# A nanobody against a desulfoferrodoxin iron-binding domain

The side chains of a β-sheet seldom offer a deep pocket. At this site, small and branched nonpolar residues lie among polar and charged ones, so a binder must cover an oily patch without stranding the groups around it. The target is a desulfoferrodoxin ferrous iron-binding domain-containing protein from Omnitrophica WOR_2 bacterium SM23_72, and the binder is a nanobody. All structures, and all judgments that binding rises, falls or holds, are computed rather than measured.

Target: MKKLFLCLLMFSFTATALAHSPTHIEVSFNRETKILAAKIIHPVEKPSNHYIERVEIFLNGSKILRHEISRQDTENEQVVLYLIPDVKTGDELSVRAYCSITGEKEKKIKIE

Starting nanobody: QVQLQESGGGLVQAGGSLRVSCAASGRTFILSSMAWFRQAPGKEREFLAAMAFNGKPTYGDSVRGRFTISRDYAKNSVDLQLDGLRPEDTAVYYCAANLLSDFFDPDAPFQYWGQGTQVTVSS

Co-folded model of the target and the binder:
């Protein structure tokens, strides 16, 4: 009884922590169209209640965009697209995504 | 939902050139990564080239230096220029697409395929 209860608590706590933060962010920038695309992997059961609530974009460390989101695209991911015309070779773009409950993830790319 | 239409195939003599084109619907074109494959009779489908979402080209080993992939935003197409053609390049050339991918695995399934265009190289 007590050993089973302890295992359930540890499993529940671990699962809750992993379910809050995005697990992975794929980021790509098209230099011709100036479109930044991000695929934010964030598995959830109910996209209307548990979702990526905010995405922030940084260019060379400066925040240039904040996007508020009210539901997730699918049970597995959120996709975002932004036009960023002033990106140049050598720049660094960063995508920071925030879970609606808690947790965040950041991915950086260097523009070659 | 994504519709791909290949064109530009035909008969050409060895050493010649052809350009094959793959047109996609406009808004889907901007969001897609597109690739070219070919399949000769009795052979497995072969990866030739891909144009990632970010515009970075990737080439298969057998065609590096001879084939050039490009994107035409005015026509919403991804083109493959075939130079220095040989009889062993005879095949059906297929266009394929996935949405939002910079990471190509030539063995991974593609969601959308065209009908193919025949390229025949005579000696």
């Amino acid at each position: 009884m007590k050993k089973l209860f302890l295992c359930l608590l540890m499993f529940s706590f671990t699962a809750t922590a992993l379910a809050h933060s995005p697990t992975h962010i794929e980021v790509s920038f098209n230099r011709e169209t100036k479109i930044l695309a991000a695929k934010i992997i964030h598995p959830v059961e109910k996209p209307s209640n548990h979702y990526i609530e905010r995405v922030e974009i940084f260019l060379n460390g400066s925040k240039i965009l904040r996007h508020e989101i009210s539901r997730q695209d699918t049970e597995n991911e959120q996709v975002v697209l932004y036009l960023i015309p002033d990106v140049k070779t050598g720049d660094e773009l960063s995508v920071r995504a925030y879970c609606s409950i808690t947790g965040e993830k950041e991915k950086k790319i260097k523009i070659e | 939902q994504v519709q791909l239409q290949e064109s530009g195939g035909g008969l050409v003599q060895a050493g010649g050139s052809l350009r094959v084109s793959c047109a996609a619907s406009g808004r889907t074109f901007i969001l897609s990564s597109m690739a070219w494959f070919r399949q000769a009779p009795g052979k497995e489908r072969e990866f030739l080239a891909a144009m990632a979402f970010n515009g970075k080209p990737t080439y298969g080993d057998s065609v590096r230096g001879r084939f050039t992939i490009s994107r035409d935003y005015a026509k919403n197409s991804v083109d493959l220029q075939l130079d220095g053609l040989r009889p062993e390049d005879t095949a059906v050339y297929y266009c394929a697409a996935n949405l939002l991918s910079d990471f190509f695995d030539p063995d991974a399934p593609f969601q959308y395929w065209g009908q193919g265009t025949q390229v025949t190289v005579s000696s």

Numbering runs sequentially along each chain, without an antibody scheme. Each variant is built on and compared with the running best, initially the starting nanobody.

In the starting model, binder Phe53 in CDR2 lies against target Ser28, Asn30, Ile35 and Ala37, and its backbone hydrogen-bonds to Asn30. The binder's framework Tyr73 also hydrogen-bonds to Asn30 and rests on target Glu32 and Thr33. Binder Leu31 in CDR1 meets target Leu81, while Leu100 in CDR3 meets target Val79.

## CDR2 and the flanking loops

N54Q+L100V comes out behind in the prediction. Binder Asn54 only brushes target residues 28 to 31, while Leu100 covers Val79. The shorter valine may not reach as far, although the variant has no reliable pose to confirm this.

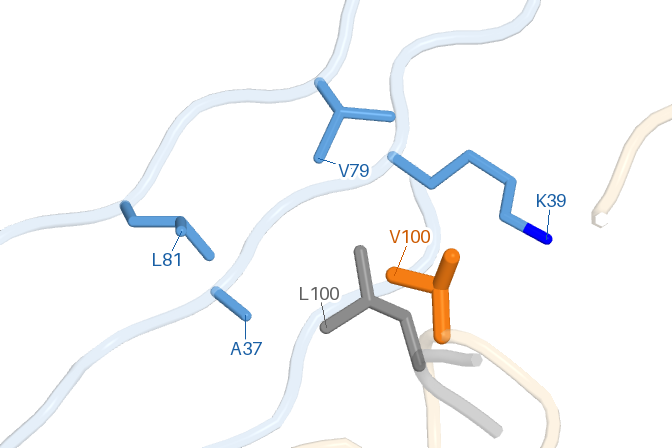
L100V near target Ala37, Lys39, Val79 and Leu81, with the old side chain gray, the new one orange and target residues blue. Only one of the repeated predictions is pictured each time, with dashes for its possible hydrogen bonds; the text follows the consensus of the predictions, so the two can differ.

The prediction puts L31N+F53W behind. Asparagine brings a polar amide to a position facing target Leu81, and tryptophan enlarges the ring over Ile35 and Ala37. Either could disturb the fit, but the new contacts are uncertain.

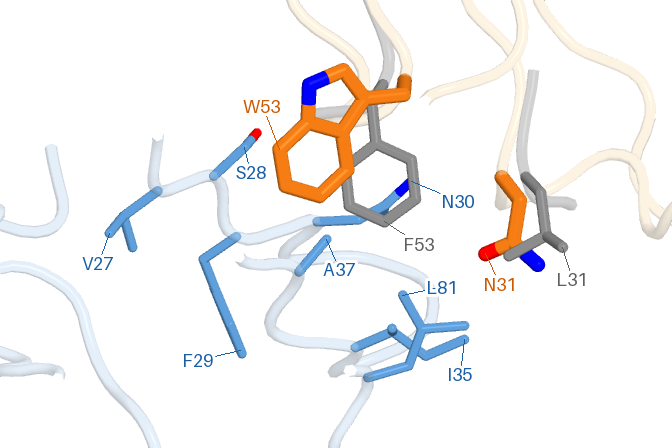
L31N+F53W on the earlier pose, near target Asn30, Ile35, Ala37 and Leu81.

L31V+F53M also trails in the prediction, with no settled pose. Both binder positions remain nonpolar, which suggests that oiliness alone is insufficient: valine has less reach toward target Leu81, and methionine lacks a flat face.

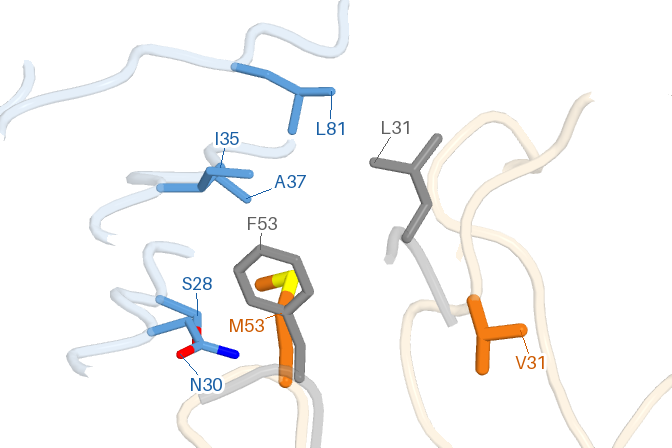
L31V+F53M on the earlier pose, near target Ile35, Ala37 and Leu81.

F53R+D102S falls behind in the prediction. Binder Asp102 in CDR3 has no lasting target contact, so suspicion falls on exchanging Phe53 for a charge beside target Ile35 and Ala37. The variant cannot be placed reliably enough to check.

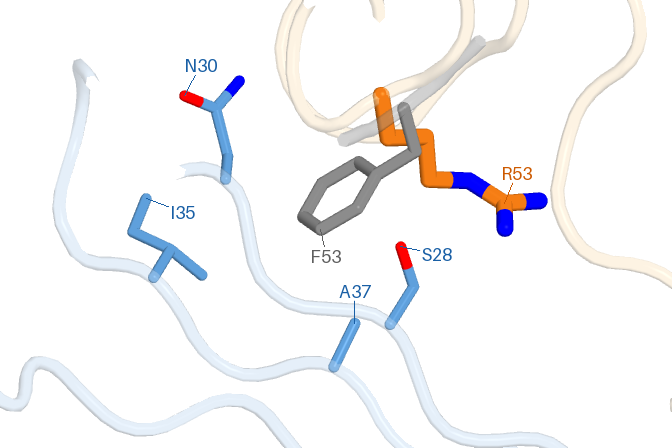
F53R on the earlier pose, near target Ser28, Asn30, Ile35 and Ala37.

For F53T+F103H, the computed result is behind the running best. Binder Phe103 makes no persistent contact, whereas Phe53 spans a patch that threonine is probably too small to cover. The resulting pose is doubtful.

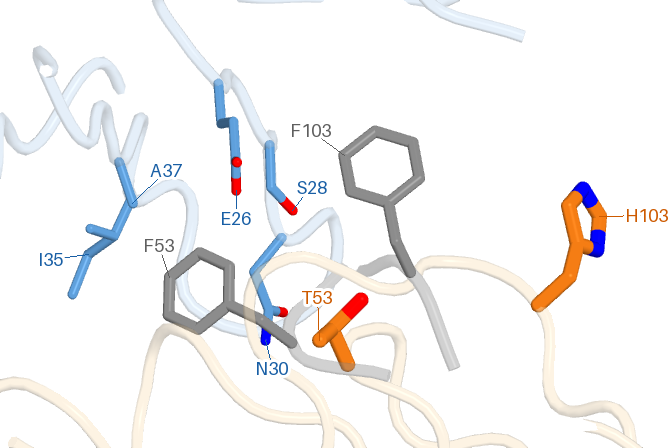
F53T+F103H near target Glu26, Ser28, Asn30, Ile35 and Ala37.

F53I+N54D comes out behind in the prediction. Isoleucine replaces the binder's ring with a branched chain, and aspartate adds negative charge near the target loop carrying Glu32. Either may be costly, and no dependable pose distinguishes them.

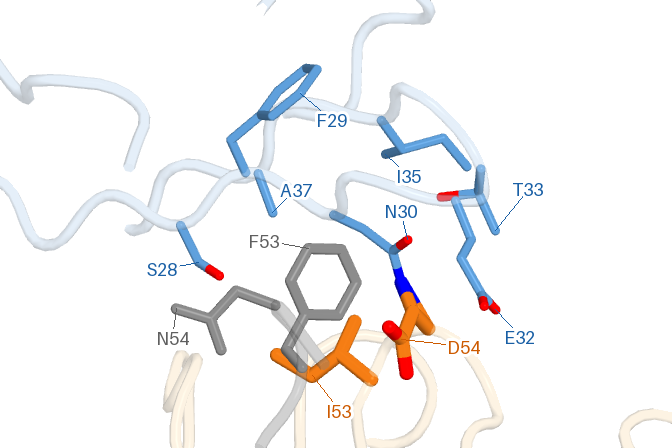
F53I+N54D near target Asn30, Glu32, Ile35 and Ala37.

With L31Y+D102A, the design again lands behind in the prediction. Tyrosine may be bulky for the spot where binder Leu31 meets target Leu81, and losing Asp102 could alter CDR3's shape. The new arrangement is unresolved.

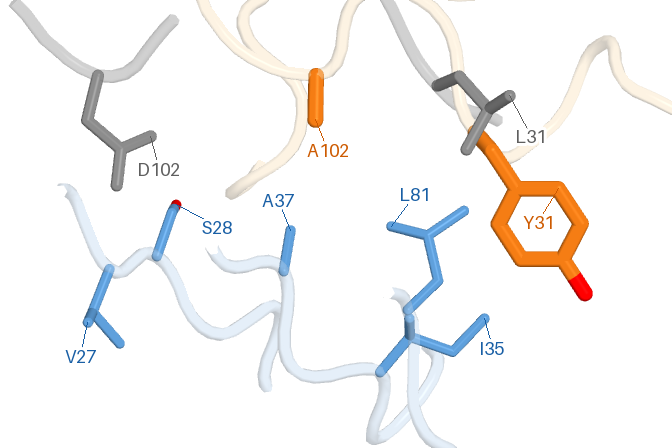
L31Y+D102A near target Ile35, Ala37 and Leu81.

The calculation places F53L+N54S behind, without a trustworthy pose. Even leucine, a fairly conservative substitute, may cover target Ile35 and Ala37 less well than a ring. Every Phe53 replacement so far has a companion mutation, however, so this remains an inference.

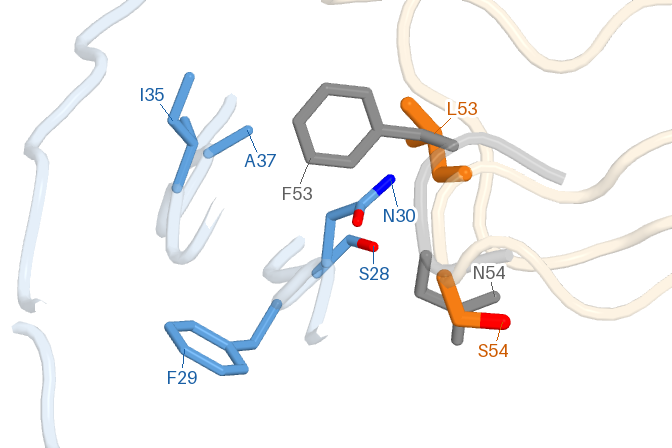
F53L+N54S near target Ser28, Asn30, Ile35 and Ala37.

## Leu31 and the binder's peripheral positions

L31I+N54R finishes behind in the prediction. Isoleucine shifts the branch point of the side chain facing target Leu81, while arginine puts a long cation where binder Asn54 grazes the strand. Where either settles is unclear.

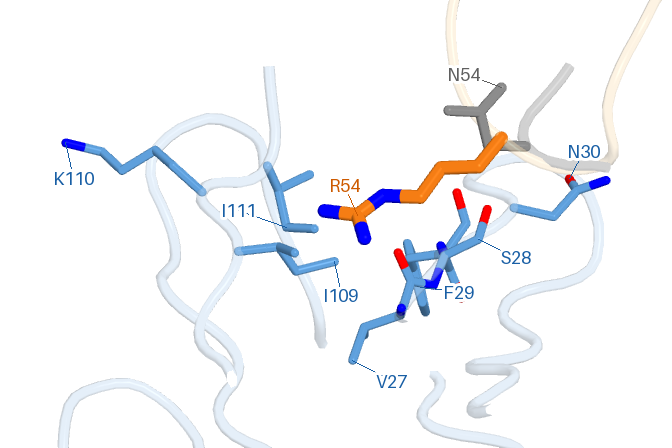
N54R on the earlier pose, near target Ser28, Phe29, Asn30 and Lys110.

L31V+D102H is behind in the prediction too, and its placement is uncertain. This second pairing of valine with another mutation is consistent with the binder needing leucine's reach toward target Leu81, though histidine may contribute.

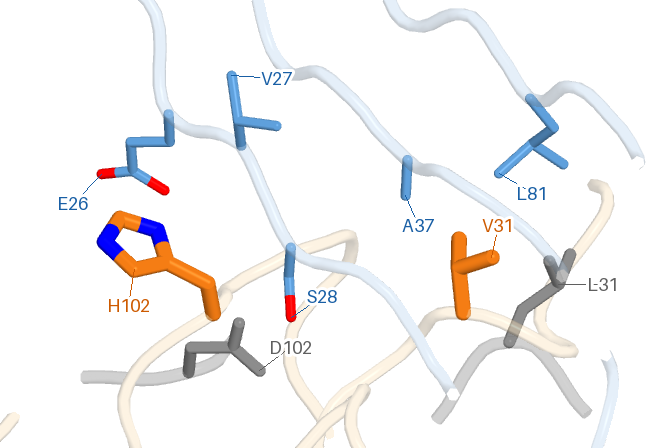
L31V+D102H near target Glu26, Ser28, Ala37 and Leu81.

The prediction leaves N54T+D102L behind. Binder Asn54 scarcely touches the target and Asp102 has no stable partner there. With no credible new pose, contacts do not explain the result.

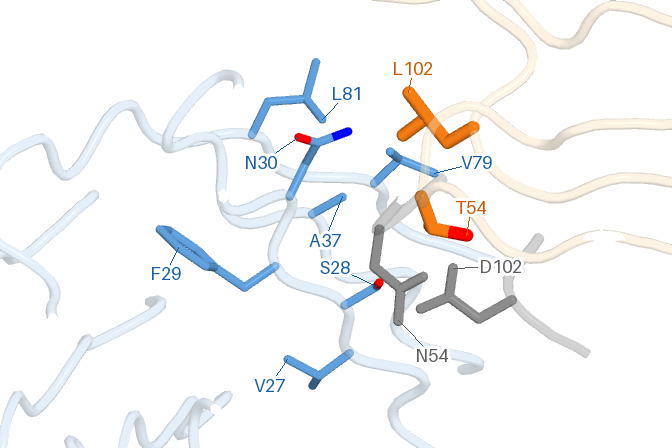
N54T+D102L near target Ser28, Asn30, Val79 and Leu81.

N54I+D102T likewise comes out behind in the prediction, its pose undetermined. Again the contacts offer little explanation. Asparagine and aspartate often stabilize turns, so these binder residues may serve loop shape. The starting nanobody remains the running best.

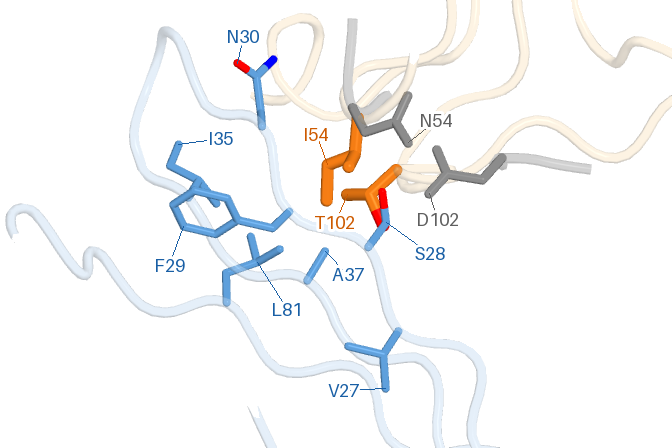
N54I+D102T on the earlier pose, near target Ser28, Phe29 and Asn30.

## The Glu32 loop and the strands around Ala37

G55N+F103M comes out ahead in the prediction and becomes the running best. Binder Gly55 only skims target Asn30, whereas Asn55 hydrogen-bonds to target Glu32, a natural pairing of amide and carboxylate. Flexible Met103 lightly touches target Ala37, where Phe103 had no regular contact. Either mutation could account for the gain.

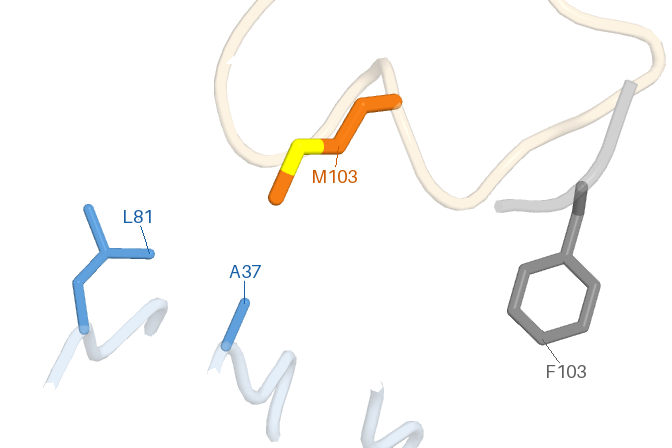
F103M near target Ala37 and Leu81, with the old binder laid onto the new pose.

M103I+F104V drops behind this new running best in the prediction. Binder Phe104 now lies across target Glu26, Val27, Ala37, Ala38 and Lys39, beside Met103's light touch on Ala37. Two β-branched residues may lack the reach or constrain the loop, but no firm pose emerges.

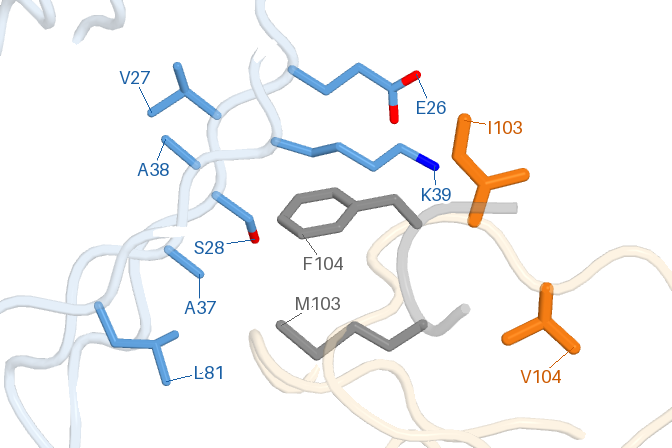
M103I+F104V on the earlier pose, near target Glu26, Ala37, Ala38 and Lys39.

The prediction puts L31Y+F104Y far behind. Tyrosine again replaces the binder leucine facing target Leu81, and position 104 gains a hydroxyl that may be hard to accommodate against the strands. Neither idea can be checked against a reliable pose.

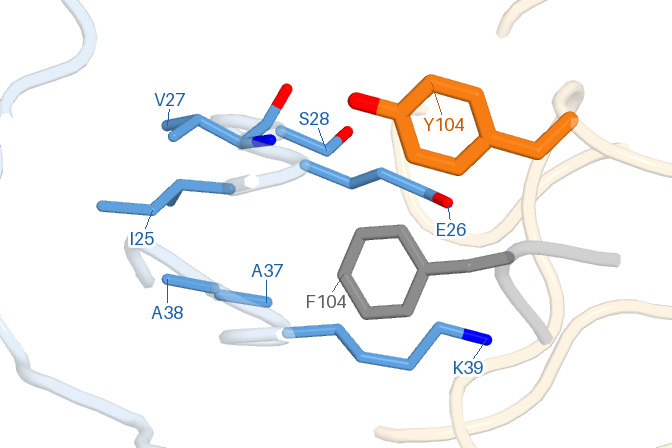
F104Y on the earlier pose, near target Glu26, Val27, Ala37 and Lys39.

F53I+F104S also ends far behind in the prediction, with its binding geometry in doubt. The binder loses both rings that flank target Ala37, and small, polar serine probably restores little of the covered surface.

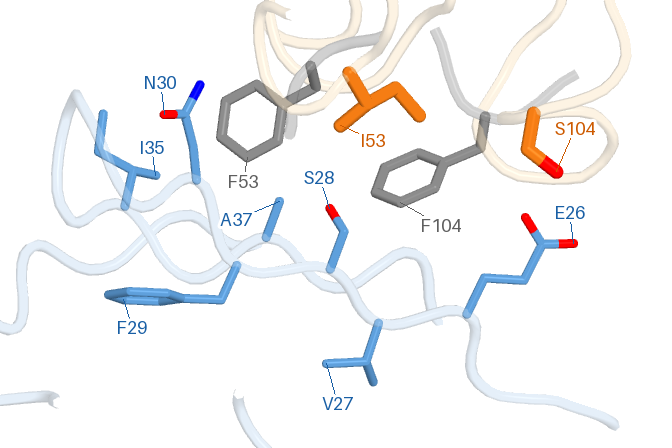
F53I+F104S near target Glu26, Asn30, Ile35 and Ala37.

## CDR3 along Glu77, Val79 and Leu81

S101R+F104L comes out far ahead in the prediction, and both mutations are carried forward. Binder Ser101 hydrogen-bonds to target Glu77 and, through its backbone, to Lys39. Arg101 keeps the backbone bond, forms salt bridges with target Asp73 and Glu77, and lies along Glu77 and Val79. Its charged tip suits the acids, and its hydrocarbon stem suits the valine.

Binder Leu104 retains target Glu26, Ala37 and Ala38 but gives up Val27 and Lys39. Elsewhere, binder Leu31 gains contact with target Ile35, and the Asn55 bond to Glu32 disappears. Arginine is the likelier source of the advance, although no variant isolates it.

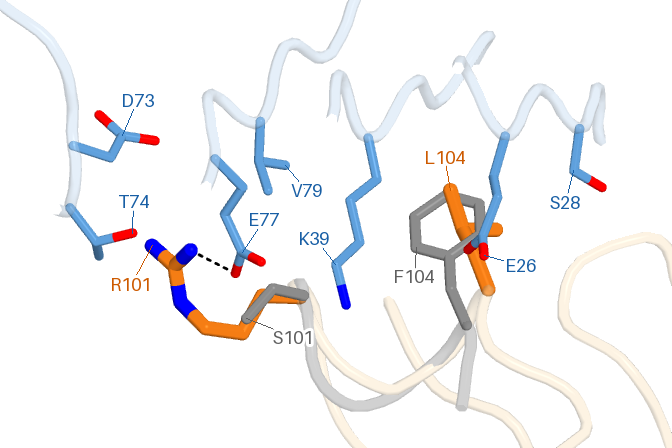
S101R+F104L near target Glu26, Lys39, Asp73, Glu77 and Val79.

L99F+L100Y moves ahead in the prediction and becomes the running best. Binder Leu100 by now only grazes target Leu81, whereas the broader Tyr100 covers both Val79 and Leu81. Neither leucine nor phenylalanine at binder position 99 holds a target contact, and Arg101 stops packing against Glu77 while keeping the salt bridge. Better coverage by tyrosine is plausible, though Phe99 may help indirectly.

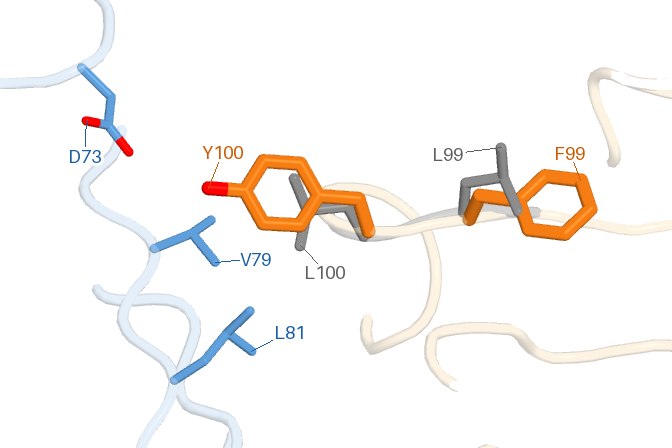
L99F+L100Y near target Asp73, Val79 and Leu81.

## The assembled interface

The best design overall carries G55N+L99F+L100Y+S101R+F103M+F104L. It comes out far ahead of the start in the prediction, with a confidently modelled interface.

Final nanobody: QVQLQESGGGLVQAGGSLRVSCAASGRTFILSSMAWFRQAPGKEREFLAAMAFNNKPTYGDSVRGRFTISRDYAKNSVDLQLDGLRPEDTAVYYCAANFYRDMLDPDAPFQYWGQGTQVTVSS

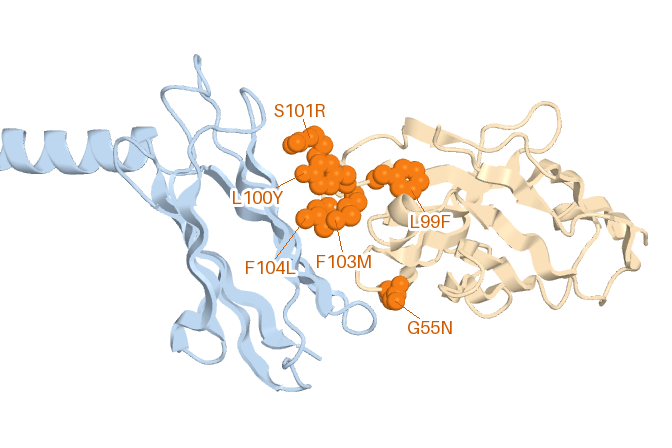
The final complex, with the target pale blue, the binder pale orange and side chains that differ from the start as orange spheres.

The predictions favor broad nonpolar coverage of the strands, with polar anchors at the edges. On one side, binder Phe53 supplies a flat ring over target Ile35 and Ala37 and a backbone bond to Asn30, which framework Tyr73 also hydrogen-bonds. On the other, binder Arg101 offers a long cation to target Asp73 and Glu77 and a backbone bond to Lys39. Between them, the binder's Leu31 and aromatic Tyr100 cover target Leu81, with Tyr100 extending over Val79. Binder position 104 suits a sizeable nonpolar residue, finally leucine, against target Ala37, Ala38 and Lys39.

The predictions disfavor replacing binder Phe53 or Leu31, and putting valine, serine or tyrosine at 104. They also favor leaving Asn54 and Asp102 alone, despite their minimal contact. Because all mutations come in pairs, these preferences are firmer for the combinations than for any single residue.